Biochemist: The target is the HupH hydrogenase expression protein C-terminal domain-containing protein from Hyphomicrobiales.

Target sequence: MHDRAEIAGNFLTGMADTLLREIVRHLNTLAETGETAVIDLRSLPLTSADRELLAERLGRGEVEVLFNVAGTSEAWETSYSGVWWVRHYGTGEHIASERIEIMPLPEMLETATADIRTAAHRLAADLDELADLEEGQTDG

Starting minibinder: PPVEASVETTDEAVVYTFRSGDNSLIVIARFLPGKPLTAERRRRHLRIVGTRARKFTREVRAQ

Predicted structure:
Amino acid sequence: MHDRAEIAGNFLTGMADTLLREIVRHLNTLAETGETAVIDLRSLPLTSADRELLAERLGRGEVEVLFNVAGTSEAWETSYSGVWWVRHYGTGEHIASERIEIMPLPEMLETATADIRTAAHRLAADLDELADLEEGQTDG
Amino acid sequence: PPVEASVETTDEAVVYTFRSGDNSLIVIARFLPGKPLTAERRRRHLRIVGTRARKFTREVRAQ
């Protein structure tokens, strides 16, 4: 039993293979329906050896992002299209969040989810305001 | 502080770097063996870099 990050000892538990098989299922679902998935690695009883094996098996693809704004984050495309490894660090060198994102682009690289929703709400509000102004400015 | 941008091309990757004070964004677009860099893939890389760079600029100014 451990809090979020570490299991005593650094040995392979078989979890890497289990997760790889889960990722296959998620990729099939993504390809078939467009549904995305996230695997929260911090919520799983992974040893450091498990994480290293999973990372080795997934490999690295074309794009990697290293990001430091009020903390350090990194994301990299694995060698499997649609599978991204995302890591956010807390104070010091502790991993605060670590996840596998199964989606065409990870959330960090899409400016866009929160910004898109904001843009949609703003455009809708602007359209409502324009309609009100047109009604209020009608002659007669 | 202003955002400073640089681009370095090596045999293995194009590296885009953005810095503002202690804040940084580095995007690495690797060349994969046996996978030629087409104009379409180059456009994908630039779209990702541009989108993330604009987000970075907003984030550093919001601090």
């Amino acid at each position: 039993m451990h809090d979020r990050a570490e299991i005593a000892g650094n040995f392979l538990t078989g979890m890497a293979d289990t997760l790889l098989r889960e990722i296959v299922r998620h990729l099939n679902t993504l390809a078939e329906t467009g549904e995305t998935a996230v695997i929260d690695l911090r919520s799983l009883p992974l040893t450091s050896a498990d994480r290293e094996l999973l990372a080795e098996r997934l490999g690295r693809g074309e794009v990697e992002v290293l990001f430091n704004v009020a903390g350090t984050s990194e994301a990299w495309e694995t060698s499997y299209s649609g599978v991204w490894w995302v890591r956010h660090y807390g104070t010091g060198e502790h991993i605060a969040s670590e996840r596998i994102e199964i989606m065409p682009l990870p959330e960090m690289l899409e400016t866009a989810t929160a910004d898109i929703r904001t843009a949609a709400h703003r455009l809708a509000a602007d359209l409502d305001e324009l309609a009100d102004l047109e009604e209020g400015q009608t002659d007669g | 502080p202003p955002v400073e941008a640089s681009v370095e091309t090596t045999d293995e990757a194009v590296v885009y770097t953005f810095r503002s004070g202690d804040n940084s964004l580095i995007v690495i677009a690797r060349f994969l063996p046996g996978k030629p860099l087409t104009a379409e893939r180059r456009r994908r890389h630039l779209r990702i870099v541009g989108t993330r760079a604009r987000k970075f600029t907003r984030e550093v100014r919001a601090q």

How does the binder sit?

Structural biologist: Everything said here about structures and binding comes from computational prediction, not measurement. The binder's third strand pairs with a target strand, with backbone hydrogen bonds from S24, I26, I28 and R30 to target N68, L66, E64 and E62. Its helix lays I48, R52 and F56 over a hydrophobic patch comprising target V63, F67, V69, L105 and L109.

Biochemist: What does the binder mutant L32Q/Q63N do?

Structural biologist: L32 rests against target G61 and E62, while Q63 grazes target V69 and A70. Computed binding goes down. Q32 hydrogen-bonds to the G61 backbone and N63 still brushes V69, so the contacts don't explain the drop.

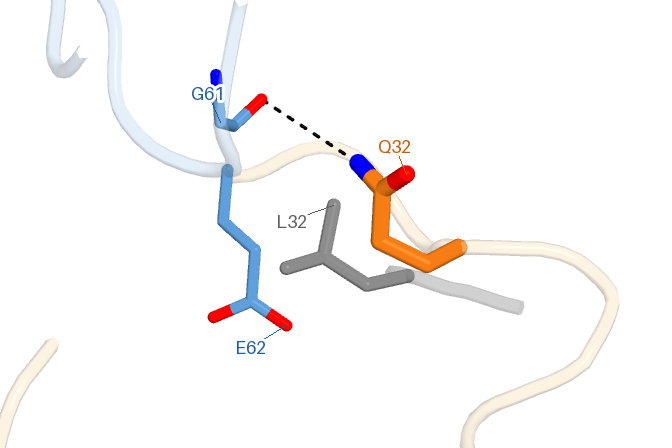
L32Q beside target G61 and E62, with the old side chain gray, the new one orange and target residues blue. Throughout, dashed lines are the polar contacts of just the one model drawn; some don't hold up in repeat predictions, and the text doesn't count them.

Biochemist: And N23D/I48S?

Structural biologist: N23 touches target V69, and I48 sits against target V63, L105 and L109. Predicted affinity is far lower, and the binder cannot be placed reliably. Putting a small polar serine against hydrophobic residues is a plausible cause, though the aspartate may contribute.

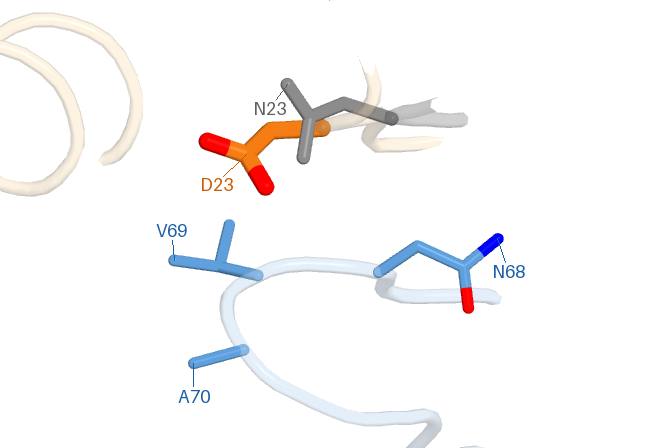
N23D with target N68, V69 and A70.

Biochemist: What about R41D/F56H?

Structural biologist: R41 forms a salt bridge with target E62, and F56 covers target F67 and V69. This pair is predicted to be very harmful. Neither replacement holds a steady contact, and the binder shifts toward target D115 and A119. Charge reversal and lost aromatic packing could both be responsible.

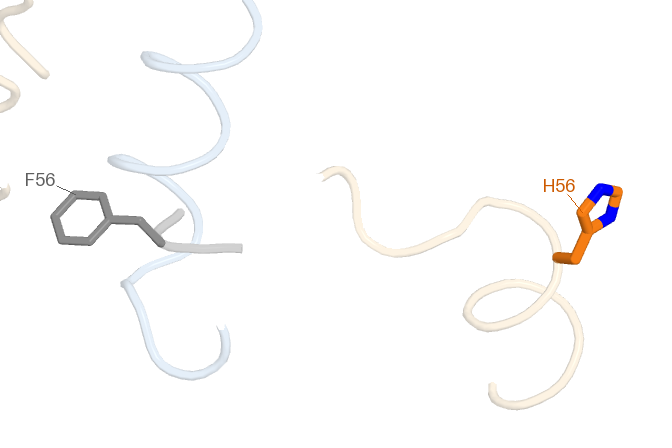
F56H, with the old binder laid onto the new pose and no target residue near enough to draw.

Biochemist: How does L25V/R30L fare?

Structural biologist: L25 touches target F67. R30 pairs with target E62 and forms a salt bridge to E64, near the target's like-charged R60. Computed binding falls sharply. V25 still meets F67, while L30 keeps the backbone bond without the bridge. Valine's shorter reach may matter, but neither mutation is isolated.

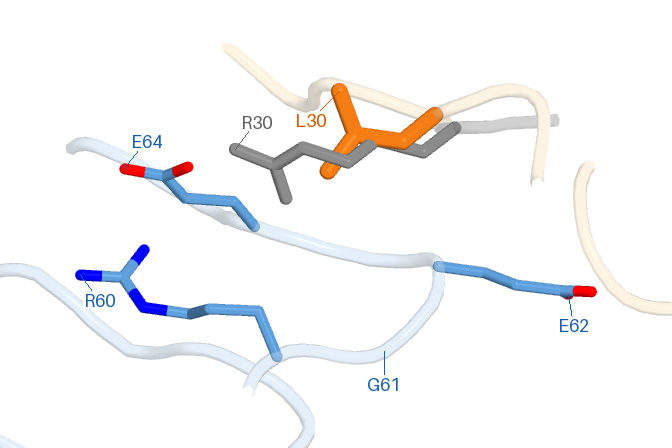
R30L among target R60, G61, E62 and E64.

Biochemist: What happens with A29F/E40A?

Structural biologist: A29 only skims target E62, and E40 has no stable partner on the target. Predicted affinity is higher, making this the current lead. F29 reaches target V63, binder H45 now meets E62, and binder K55 bonds to the target's E110 backbone. The ring probably fills space beside the paired strands, although A40 could help indirectly.

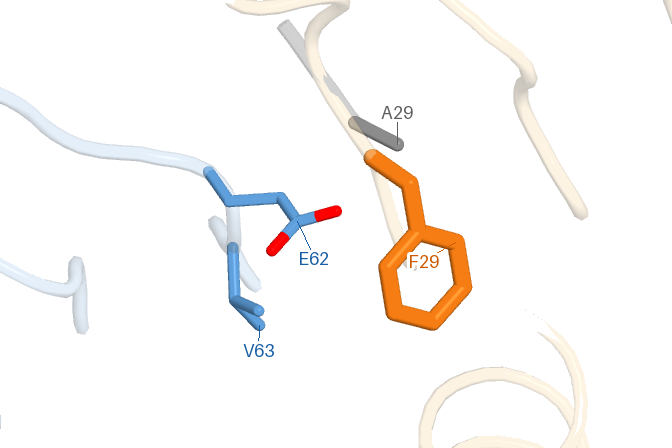
A29F next to target E62 and V63.

Biochemist: And adding T51L/R52F to that?

Structural biologist: T51 touches target E110. R52 lies across target V65, F67 and L109 and hydrogen-bonds to the M108 backbone. Computed binding goes up, and this becomes the current lead. L51 meets L109, while F52 contacts V65, F67, M108 and L109. Nonpolar side chains plausibly suit this patch, but the credit belongs to the pair, and neighboring contacts rearrange too.

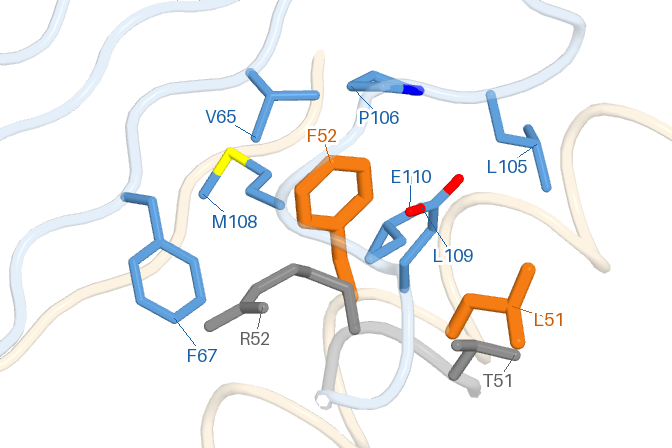
T51L/R52F with target V65, F67, L105, P106, M108, L109 and E110.

Biochemist: What does I26T/H45N change?

Structural biologist: I26 pairs with and leans on target L66, and H45 touches and hydrogen-bonds to target E62. The mutations are predicted to be harmless, leaving the current lead in place. Both positions keep their hydrogen bonds and lose their packing, which suggests that this packing is dispensable.

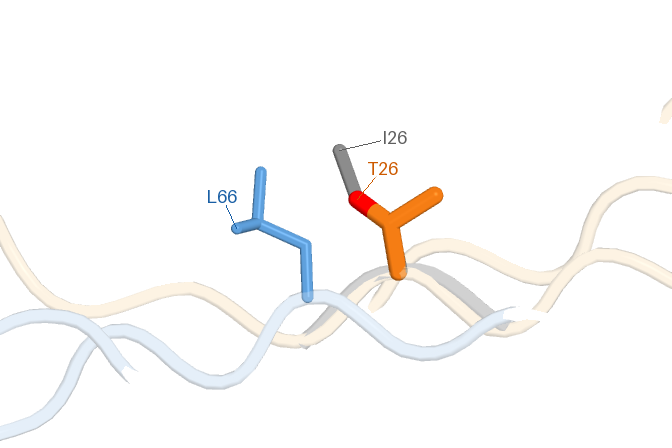
I26T beside target L66.

Biochemist: How about R41H/F52W?

Structural biologist: R41 has its salt bridge to target E62, and F52 covers target V65, F67, M108 and L109. Predicted affinity is about the same, so neither mutation is kept. H41 rests against E62 without the bridge, and W52 also reaches target P106. Either both changes matter little or they offset each other.

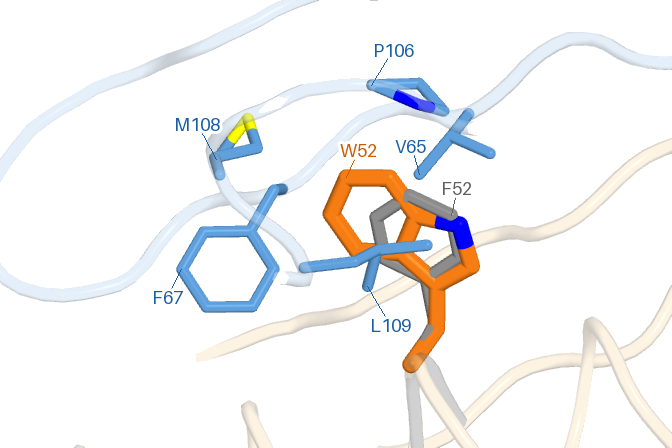
F52W with target V65, F67, P106, M108 and L109.

Biochemist: And I26V/R30M?

Structural biologist: I26 lies against target L66, while R30 bonds to the backbones of target G61 and E62 and bridges to E64. Computed binding holds steady, and the current lead stays. Both replacements preserve the strand pairing, and M30 leans on E62. The E64 salt bridge appears unnecessary here.

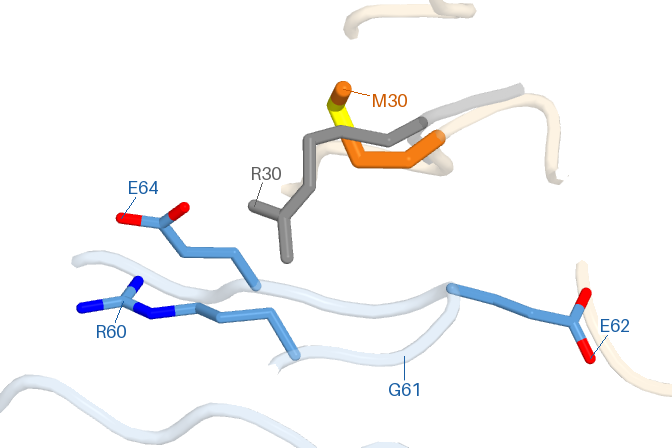
R30M near target R60, G61, E62 and E64.

Biochemist: What comes of L25I/L51A?

Structural biologist: In the current lead, L25 only grazes target V65, L66 and F67, and L51 touches target L109. Predicted affinity is lower. I25 sits more closely against V65 and F67, and A51 still meets L109, so the contacts offer no clear cause. Alanine may bury less surface, or position 25 may dislike branching near the backbone, which isoleucine shares with the earlier valine.

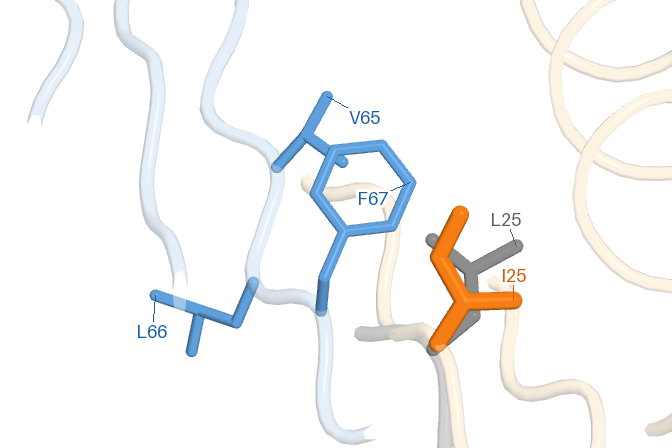
L25I alongside target V65, L66 and F67.

Biochemist: What about R30P/R44Y?

Structural biologist: R30 bonds to target G61, E62 and E64, and R44 forms a salt bridge with target E77. Computed binding is essentially unchanged, so the current lead stands. P30 touches E62 and E64 but, lacking an amide hydrogen, loses the backbone bond. Y44 hydrogen-bonds to E77 and rests against it. This end of the pairing seems forgiving, though contacts gained along the helix may compensate.

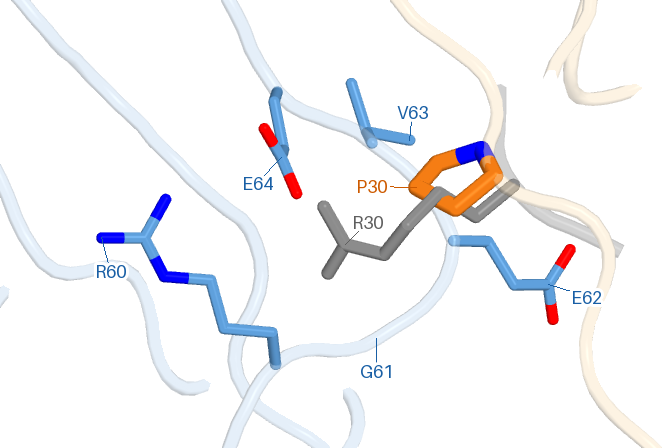
R30P with target R60, G61, E62, V63 and E64.

Biochemist: How does L51N/F52E fare?

Structural biologist: Both old residues touch target L109, and F52 also covers target V65, F67 and M108. The pair is predicted to be harmless, though it isn't carried forward. E52 retains only L109, while N51 hydrogen-bonds to the L109 backbone and target T111. New polar bonds may offset the lost packing, so a ring at 52 is not the only solution.

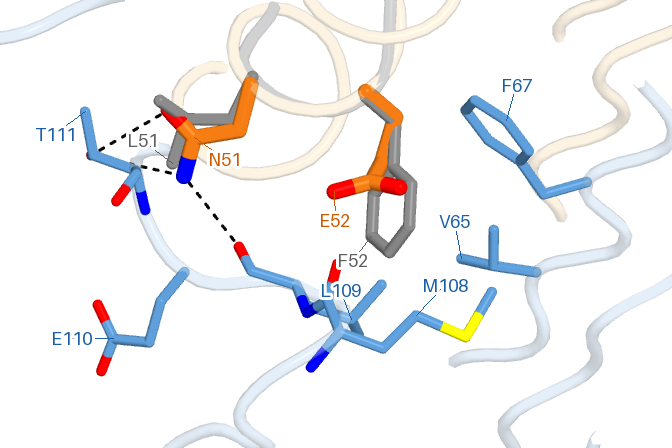
L51N/F52E with target V65, F67, M108, L109, E110 and T111, the old binder laid onto the new pose.

Biochemist: And I28R/R30N?

Structural biologist: I28 pairs with and lies against target E64, the salt-bridge partner of R30. Predicted affinity stays level, and the current lead remains. R28 keeps both kinds of contact, and N30 retains its backbone bonds while hydrogen-bonding to E64. Backbone pairing probably matters more here than side-chain identity.

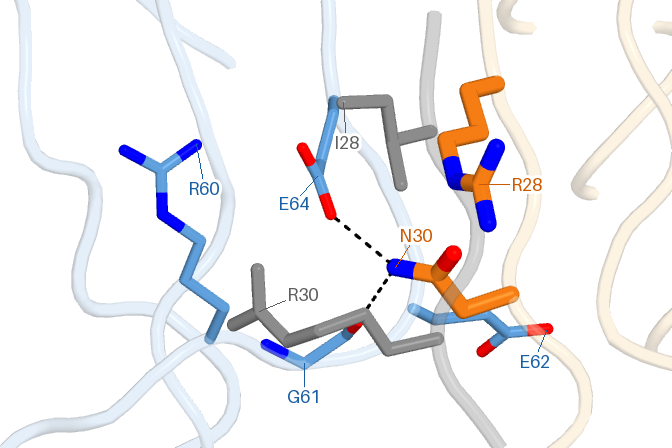
I28R/R30N beside target R60, G61, E62 and E64.

Biochemist: What does I48F/E59F do?

Structural biologist: I48 nestles against target V63 and L105, and E59 touches target F67. Computed binding goes down. F48 keeps its partners and adds target W84, while F59 moves to target V69. Binder V27 loses target V65, and binder V60 loses V69, so the bulky rings may be displacing their neighbors.

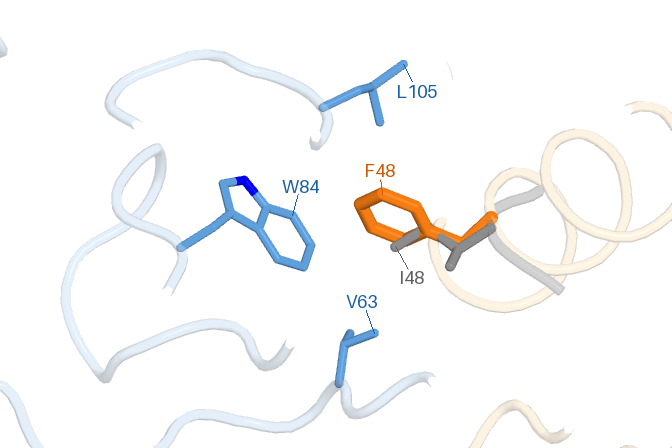
I48F among target V63, W84 and L105.

Biochemist: How about E8D/H45R?

Structural biologist: E8, on the first strand, makes no lasting target contact, and H45 hydrogen-bonds to target E62. The predicted effect is neutral, so neither is adopted. D8 remains unengaged, and R45 forms a salt bridge with E62, apparently worth about as much as the histidine's contact.

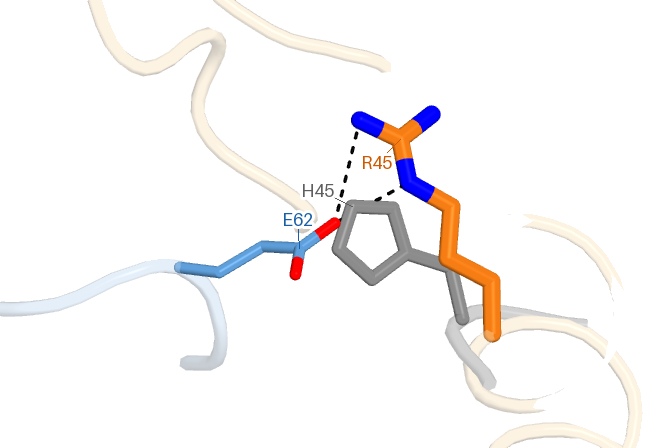
H45R next to target E62.

Biochemist: What happens with K55W/F56Y?

Structural biologist: K55 touches target F67 and M108 and bonds to the latter's backbone, while F56 covers target F67 and V69. Computed binding is much the same, and the current lead holds. W55 spans F67, V69 and M108 without the hydrogen bond, and Y56 keeps only V69. The tryptophan may make up for packing lost around it.

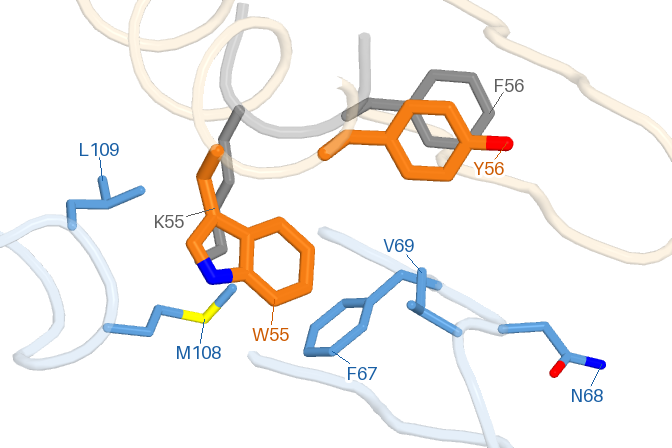
K55W/F56Y with target F67, N68, V69, M108 and L109.

Biochemist: And I28L/L32R?

Structural biologist: I28 pairs with and leans on target E64, and L32 touches target E62. These mutations are predicted to be harmless but bring no gain. L28 keeps just the backbone bond, and R32 merely brushes E62, suggesting that neither side-chain contact is essential.

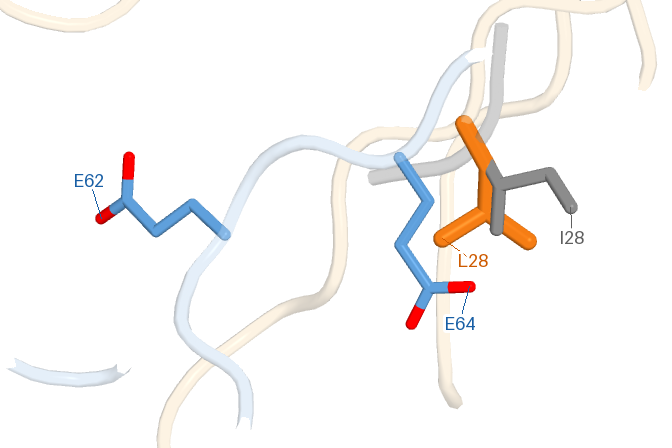
I28L near target E62 and E64.

Biochemist: Which design comes out best overall?

Structural biologist: The one carrying A29F/E40A/T51L/R52F. Its predicted affinity is far higher than the starting design's, and its interface is modelled with confidence.

Final sequence: PPVEASVETTDEAVVYTFRSGDNSLIVIFRFLPGKPLTAARRRRHLRIVGLFARKFTREVRAQ

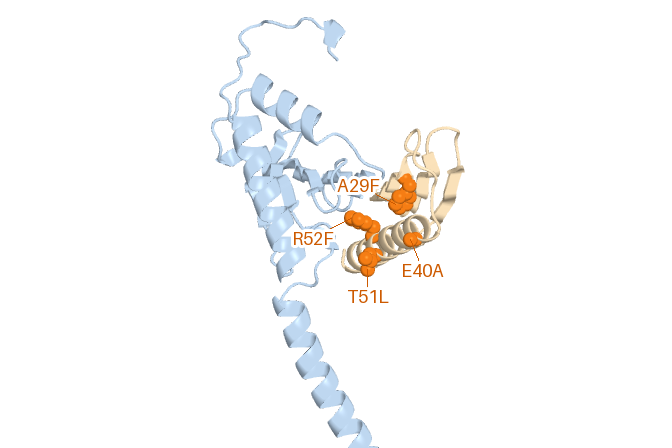
The final complex, with the target pale blue, the binder pale orange and side chains that differ from the start as orange spheres.

Biochemist: So what does this target want from a binder?

Structural biologist: The predictions favor a strand paired with target E62 through N68, using binder positions 24, 26, 28 and 30, and a helix covering the adjoining hydrophobic patch. They favor phenylalanine at 29 against target V63, isoleucine at 48 against V63 and L105, and an aromatic such as phenylalanine or tyrosine at 56 near target V69. Leucine at 51 with phenylalanine at 52 suits the surface around target L109, although a polar pair that adds hydrogen bonds does about as well.

Binder positions 26, 28 and 30 accept varied side chains, and 41, 44 and 45 accept several that can engage target E62 or E77, with no single salt bridge appearing essential. The predictions argue against serine or phenylalanine at 48, valine or isoleucine at 25, aspartate at 41 with histidine at 56, and L32Q/Q63N. Each warning comes from a double mutant, so the blame on any one residue remains an inference.